# A minibinder against a Trypanosoma peptidyl-prolyl cis-trans isomerase

The starting design was a 67-residue minibinder with three helices, set against a Trypanosoma peptidyl-prolyl cis-trans isomerase. Nothing here was measured: every structure and outcome is a computed prediction.

Target sequence: MSVVISTSLGSLLINLRFVDCPKASFNFLALCASSYYDGCRFHRLVPETFVLTGDPTGTGKGGESVFVHHQDIKQRYFEDEGMGNALHDRRGVVSMAHKGNKPDTNASQFFILFKPCPSLDSKHTAFGVVDFGWNDGESERTLKRVEELEADGSYNVLDVEARILSTTVLYNPFAEGHIKLNV

Starting binder: MSDRYYDYNDPRDWALYVRDLGEAHREALAAGELEREDAAGFYDFDALLRAAPDDLSGENRRRLRAR

The predicted pose of the binder on its target:
């Protein structure tokens, strides 16, 4: 139980893979806790496959990781993680988008799968999973509403009001001293 | 952002780090200085489409091949 994302379509609980994807988890927690994602659109959607979000510019081209400000790292992007263990094997997997066709370009944009997409394994960092049992099935109802969003021929989501409203961190093992980044 | 060093494994320093990140983000929003687009031309979305062609529906495969 890690982060609640409140959206205009309802709320999602996301459980993070802290051990397999420590940098992706650290980044996501810090971005959420600092309200970086507030107002971000669900900007692209491939029907029956996934939704893309996490760009504060709303253009699909923006976003940076917290590591641009991290005293020991100072990098705009961070390395891919979870290879071989964190799979795109089910609906509700949350994974990092890349900039361009290049590995190790994780920043702020992430996608949520509507179905298994194993072709993404060992390419993208599947750092979390939606918890479908949470709050009497609220995550599941929310993801169904997101999946029902309409997109144009270029996959741009038509409803400009479909947005992340706020994010709430429920568990932070880094701050609690349970996990440390190996930088 | 602050020049301060944070112990990211201390809850008090984590709270300061998050506060400082949020202030930097709000300042960038207010100034209209959000991160600019990459000039390289490829976007995260296109990379996703190319990485998962076998997982797409027939209609989505046709759209991908046309691009």

The binder's N-terminal loop ran along the target's His69 to Gln71, and helix 1 laid Trp14, Val18 and Leu21 on a surface stretching from the target's Phe26 to Val66. A long central loop led to helix 2, whose Leu48 rested on the target's Phe50, Phe111 and His124. Helix 3 reached the target's Val46 and Tyr155.

Each round mutated the binder and compared the result with the parent, the best design up to then.

## Around the target's Phe50 and Val46

Round 1 combined Tyr17 to Trp, Asp44 to Trp, Leu48 to Lys and Ala51 to Arg: a probable impairment of binding. Leu48 had sat among the target's Phe50, Phe111 and His124, whereas Lys48 found no stable partner. Trp44 reached part of that patch and Trp17 widened its contacts, but the pose shifted. Putting a charge where a leucine had met aromatic rings may have outweighed the new packing.

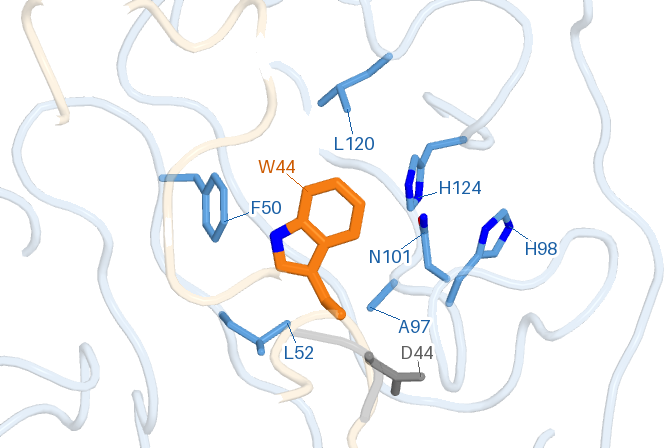
Asp44 to Trp near the target's Phe50, Leu52 and His124, with the old side chain gray, the new one orange and target residues blue. Only one of the repeated predictions is pictured each time, with dashes for its possible hydrogen bonds; the text counts only contacts that most of the models share.

Following Tyr5 to Arg, Ala39 to Pro, Ser57 to Pro and Asn60 to Val in round 2, predicted binding was enhanced. Arg5 stayed against the target's Gln71 and added a salt bridge to Asp72. Val60 gave up the asparagine's hydrogen bonds but packed on the target's Val46 and Tyr155. The prolines only grazed the target, though they may have stiffened their loops. No single mutation could be credited, and all four passed into the new parent.

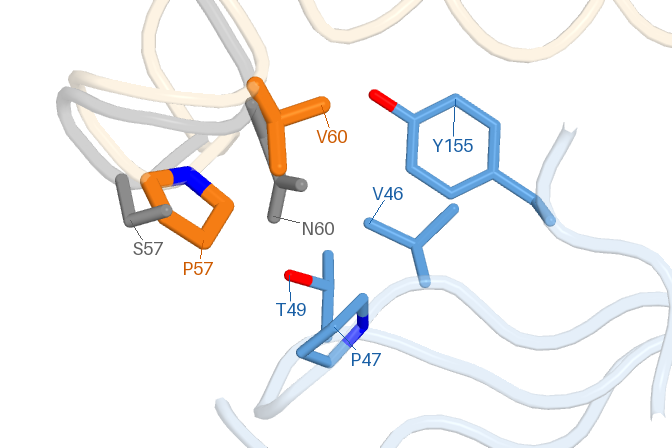
Asn60 to Val and Ser57 to Pro beside the target's Val46, Pro47, Thr49 and Tyr155.

## Helix 1 and its neighboring loops

Predicted affinity after round 3's Leu21 to Asp, His25 to Arg, Asp38 to Ala and Ala51 to Val was sharply reduced. No reliable pose emerged, leaving only the parent's contacts to reason from. There, Leu21 lay on the target's Val66 and His69, an unlikely home for a carboxylate. Asp38 paired with the target's Lys99 and hydrogen-bonded to Tyr77, which an alanine side chain cannot do.

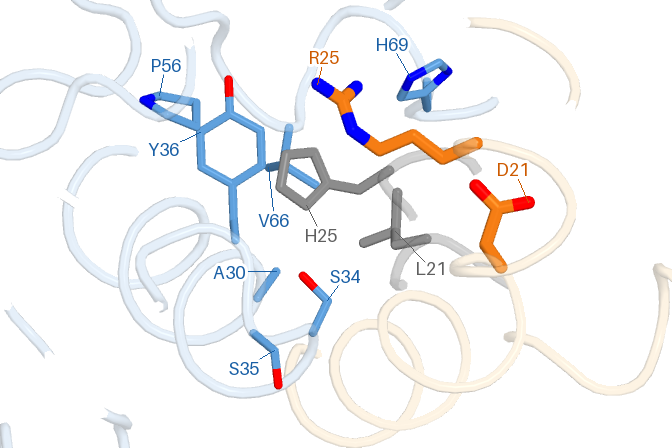
His25 to Arg and Leu21 to Asp, overlaid on the parent's pose, near the target's Tyr36, Pro56, Val66 and His69.

When round 4 introduced Trp14 to Val and Tyr43 to Leu, modelled binding was greatly weakened, and the binder could not be placed with confidence. Trp14 had spanned the target's Phe26, Ala30, Asn172 and Ala175, far more surface than valine can cover. Tyr43 had packed around the target's Ala97 to Lys99 and hydrogen-bonded to its backbone at Ala107 to Gln109. Losing either aromatic could have been responsible.

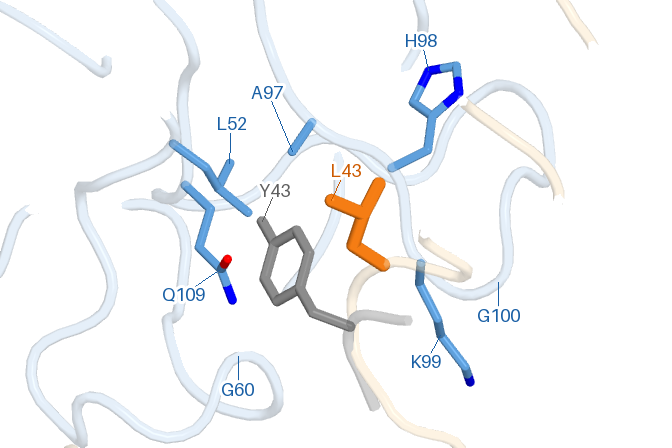
Tyr43 to Leu near the target's Ala97, His98, Lys99 and Gln109.

With Met1 to Phe, Tyr8 to Phe, Ala40 to Pro and Leu49 to Gln in round 5, the parent remained by far the better predicted binder. The variant's pose was uncertain. Tyr8 had packed on the target's Phe26, His70 and Gln71 and hydrogen-bonded to the Gln71 backbone; phenylalanine keeps the ring but lacks the hydroxyl. Gln49 also brought a polar group to where leucine had met the target's Phe50 and Tyr155.

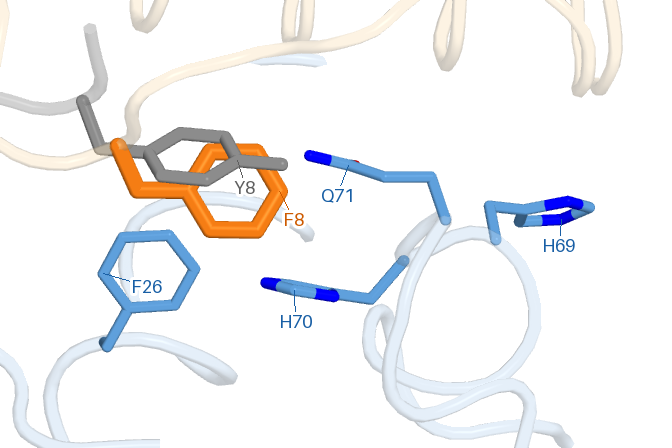
Tyr8 to Phe beside the target's Phe26, His70 and Gln71.

Swapping in Tyr8 to Asp, Trp14 to Phe, Tyr17 to Arg and Leu49 to Tyr in round 6 left a much weaker predicted binder, again without a trustworthy pose. The parent's Tyr8, Trp14 and Tyr17 had all touched the target's Phe26. Replacing two rings with charges and shrinking the other plausibly dismantled that aromatic cluster.

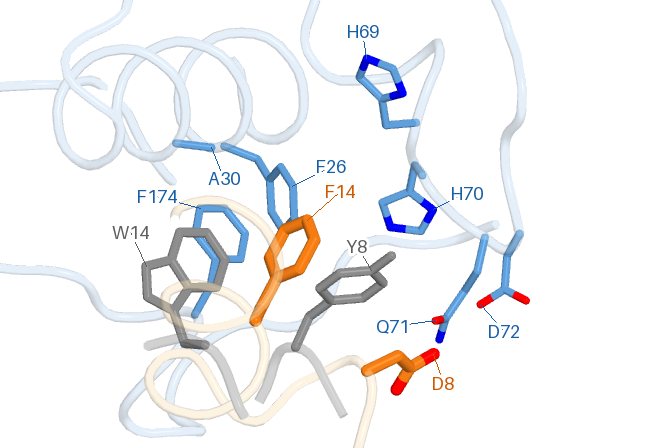
Trp14 to Phe and Tyr8 to Asp, overlaid on the parent's pose, near the target's Phe26, Ala30 and Gln71.

Round 7 paired Tyr8 to Leu with Val60 to Asp: a likely setback for binding. Leu8 still packed on the target's Phe26 and His70 and reached Phe67, but it lost Gln71. The binder's neighboring Asn9 also let go of the target's backbone at Phe174 and Ile179, moving to Leu181. Asp60 hydrogen-bonded to the target's Tyr155 while leaving Val46.

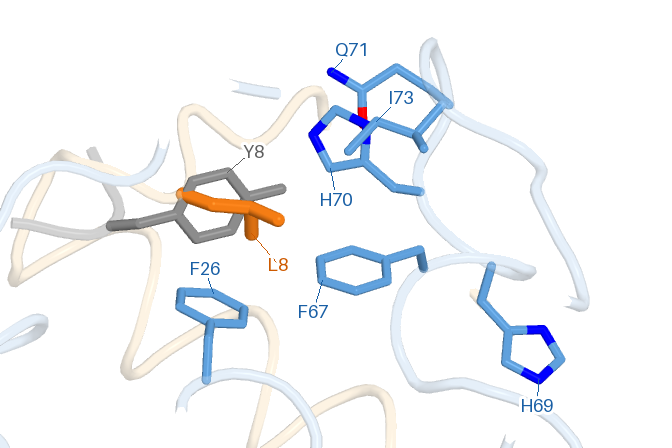
Tyr8 to Leu among the target's Phe26, Phe67, His70 and Gln71.

Following Ala52 to Met and Val60 to Asp in round 8, computed binding was essentially unaltered, and the parent was kept. Met52 extended the alanine's contact with the target's Leu120 to Phe50 and Cys117, while Asp60 behaved as before. This hinted that Leu8 had been the costly mutation in round 7, although a gain from Met52 could have masked a loss from Asp60.

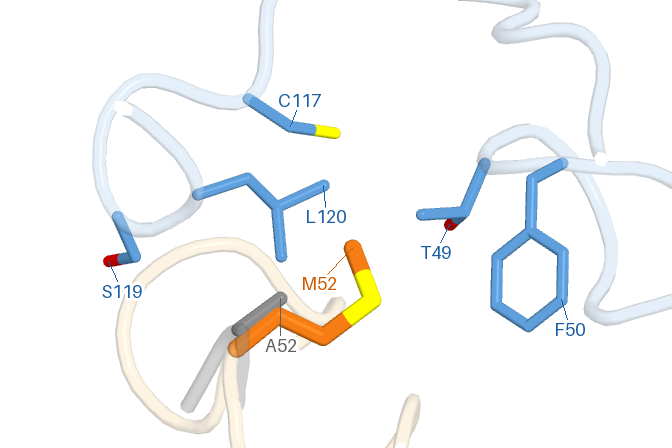
Ala52 to Met beside the target's Phe50, Cys117 and Leu120.

Expected affinity after Tyr6 to Leu, Tyr8 to Gln, Leu34 to Ile and Leu56 to Phe in round 9 fell steeply, with no dependable pose. Tyr6 had bonded to the target's Gln71 through its backbone, which leucine could also do, and Leu34 to Ile was a modest change against the target's Pro56. Suspicion again fell on the loss of Tyr8, though it was not isolated.

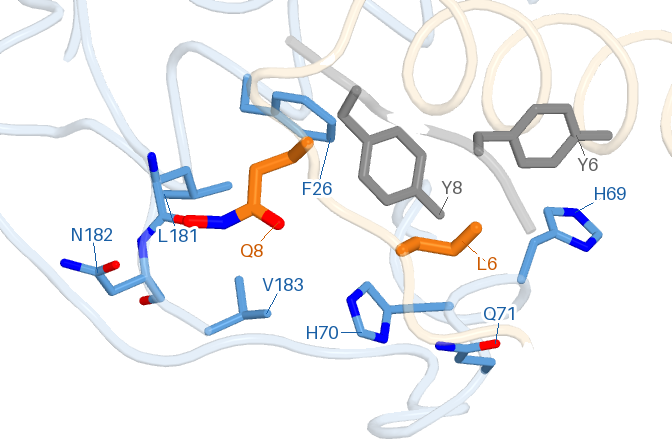
Tyr8 to Gln and Tyr6 to Leu near the target's Phe26, His70 and Gln71.

## The edges of the interface

When Arg5 to Asp, Ala47 to Val, Asp55 to Thr and Arg63 to Glu entered the parent in round 10, predicted binding was severely weakened. Asp5 forfeited the salt bridge to the target's Asp72, exchanging an opposite charge for a like one. Thr55 kept its backbone bond to the target's Lys115 but lost the aspartate's hydrogen bonds to Ser119. New contacts from Val47 to the target's Gly100 and from Glu63 to its Tyr155 apparently did not compensate.

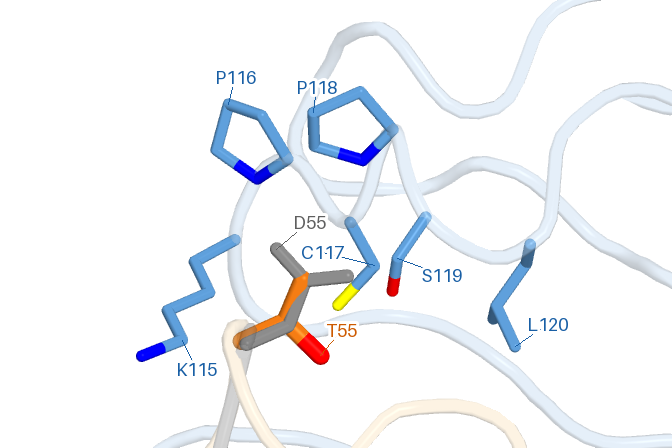
Asp55 to Thr along the target's Lys115 to Leu120.

Given Val18 to Phe and Gly22 to Lys in round 11, the parent was predicted to be much the better binder. Val18 had fitted against the target's Ala33 and Ser34; Phe18 retained only Ala33, while Lys22 pressed on Ser34. The binder's Asn9 lost its bonds to the target's backbone, and His25 left the target's Pro56. The added bulk may have nudged helix 1 out of place.

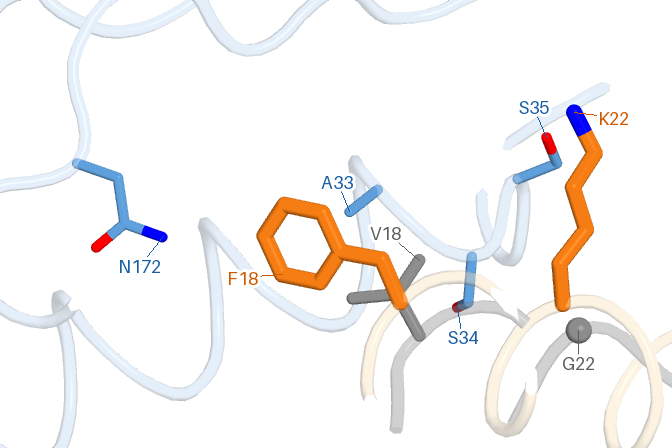
Val18 to Phe and Gly22 to Lys against the target's Ala33, Ser34 and Ser35.

Swapping in Arg4 to Leu and Leu29 to Ala in round 12 produced a far weaker binder by prediction. The original residues had only brushed the target's Gln71 and Pro56, respectively, and their replacements made no lasting contact. Contacts shifted elsewhere, with the binder's His25 again leaving the target's Pro56, but these changes did not explain so large a drop.

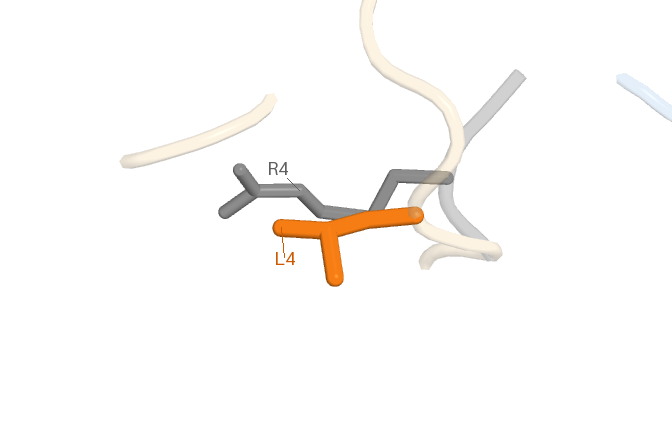
Arg4 to Leu, with no target residue close enough to be drawn.

Round 13 brought Trp14 to Val, Gly22 to Ala, Ala47 to Asn and Asp55 to Ala: probably a severe impairment, with no convincing pose. As in round 4, valine replaced the broad tryptophan ring. Ala55 also removed the carboxylate suited to hydrogen bonding with the target's Ser119. Either loss offered a plausible explanation.

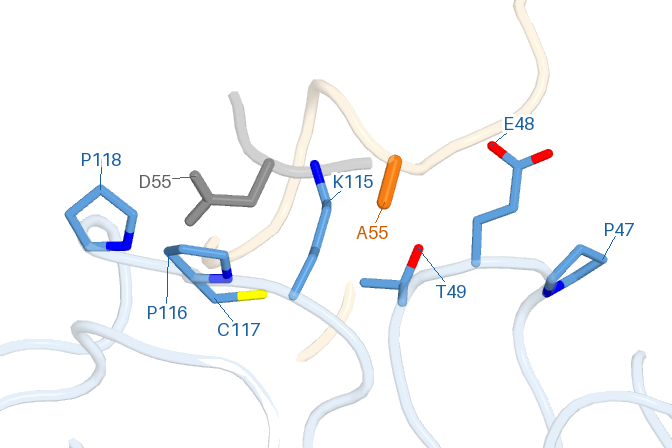
Asp55 to Ala, overlaid on the parent's pose, near the target's Lys115, Cys117 and Pro118.

Following Met1 to His and Gly22 to His in round 14, modelled binding was reduced. His1 lost the methionine's packing on the target's His69. His22 leaned on the target's Ser34, and once more the binder's His25 slipped off Pro56. The resemblance to round 11 suggested little room at position 22, although it was never mutated alone.

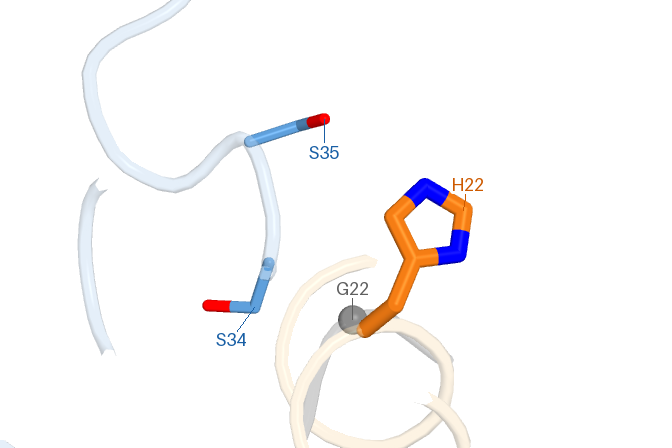
Gly22 to His beside the target's Ser34 and Ser35.

## The central loop and the helices on either side

Predicted affinity after Phe45 to Pro and Pro53 to Glu in round 15 improved, and this variant became the parent. Phe45 had packed on the target's Arg44, Val46, Phe50, Leu52 and Tyr155, while Pro45 made just a backbone hydrogen bond to Arg44. Glu53 scarcely reached the target's Ser119. Elsewhere, the binder's Glu37 gained a salt bridge to the target's Lys61, Ala51 a backbone bond to its Ser119, and Asp55 packing on its Pro118. Removing one proline from within helix 2 and adding another just before it may have seated the helix better.

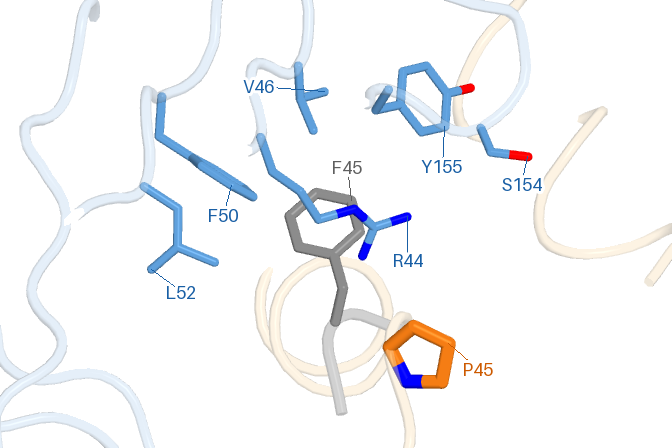
Phe45 to Pro near the target's Arg44, Val46, Phe50 and Tyr155.

When round 16 introduced Ala51 to Gly and Val60 to Thr, computed binding was weakened. Gly51 lost the alanine's backbone hydrogen bonds to the target's Ser119 and Lys123, perhaps because glycine loosens a helix. Thr60, similar in shape to valine but more polar, kept the target's Tyr155 and lost Val46.

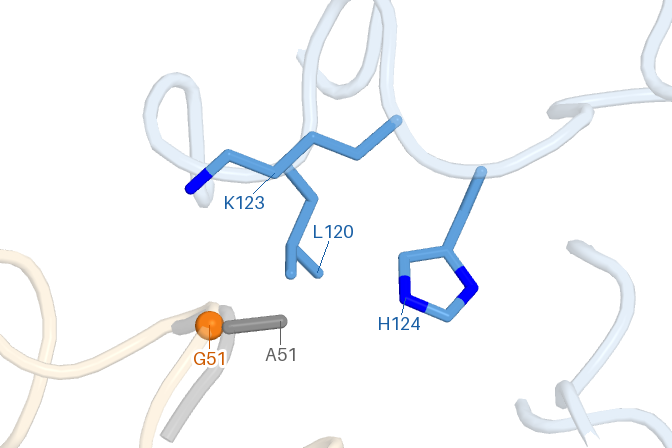
Ala51 to Gly near the target's Leu120, Lys123 and His124.

With Leu34 to Gln, Glu37 to Lys, Leu48 to Ala and Val60 to Trp in round 17, the parent was expected to bind far better than the variant. The charge reversal at position 37 broke the salt bridge to the target's Lys61, and Gln34 hardly met its Pro56. Ala48 still touched the target's Phe50 and Phe111 but fell short of His124. Trp60 traded the target's Val46 for Pro47 and gained a backbone bond to Tyr155, apparently too little to offset the losses.

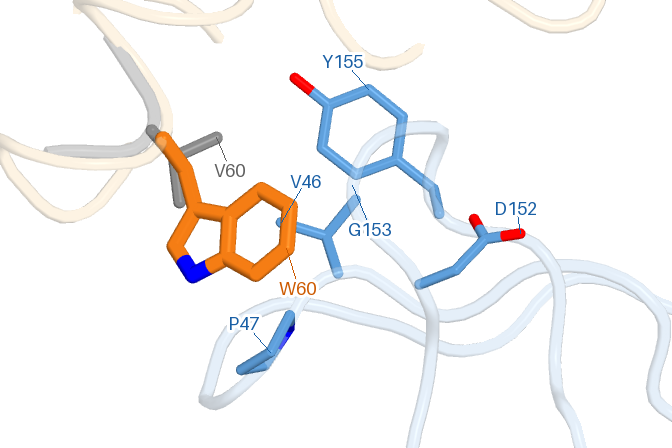
Val60 to Trp near the target's Val46, Pro47 and Tyr155.

Swapping in Arg5 to Ile and Leu21 to Met in round 18 gave a much weaker predicted binder. Ile5 could not pair with the target's Asp72, and Met21 kept the target's His69 but lost Val66. The binder's Tyr8 also lost packing and a hydrogen bond at the target's Gln71, suggesting that the N-terminal loop had loosened.

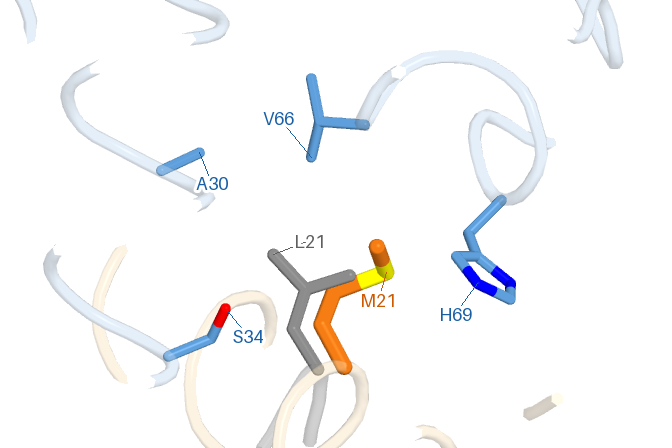
Leu21 to Met beside the target's Ala30, Ser34, Val66 and His69.

## The whole interface

The best design was the one from round 15: MSDRRYDYNDPRDWALYVRDLGEAHREALAAGELEREDPAGFYDPDALLRAAEDDLPGEVRRRLRAR

It carried Tyr5 to Arg, Ala39 to Pro, Phe45 to Pro, Pro53 to Glu, Ser57 to Pro and Asn60 to Val. It was predicted to bind far better than the starting design, with a confidently modelled interface.

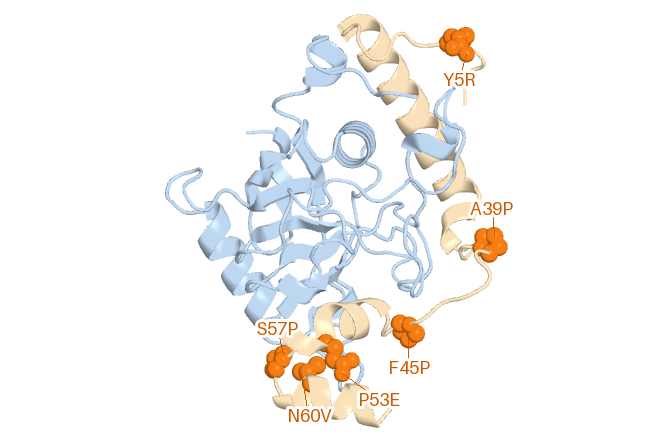
The whole final complex, with the target pale blue, the binder pale orange and side chains that differ from the start as orange spheres.

Because mutations came in groups, the preferences at individual positions remained inferences. The predictions favored an aromatic cluster of binder Tyr8, Trp14 and Tyr17 around the target's Phe26, with Tyr8 also hydrogen-bonding to Gln71. They favored moderate hydrophobic side chains elsewhere: Val18 on the target's Ala33 and Ser34, Leu21 on its Val66, Leu48 on its Phe50, Phe111 and His124, and Leu49 and Val60 on its Val46 and Tyr155.

Around these, the favored design matched charges, with binder Arg5 facing the target's Asp72, Glu37 its Lys61, Asp38 its Arg76 and Lys99, and Asp46 its Arg44. Binder Ala51 and Asp55 supplied hydrogen bonds to the target's Ser119, and proline at position 45 accompanied a gain despite reduced packing.

The predictions argued against replacing the binder's Tyr8 or Trp14, adding bulk at positions 18 and 22, putting charges at 21 or 48, or removing the polar partners at 5, 37 and 55.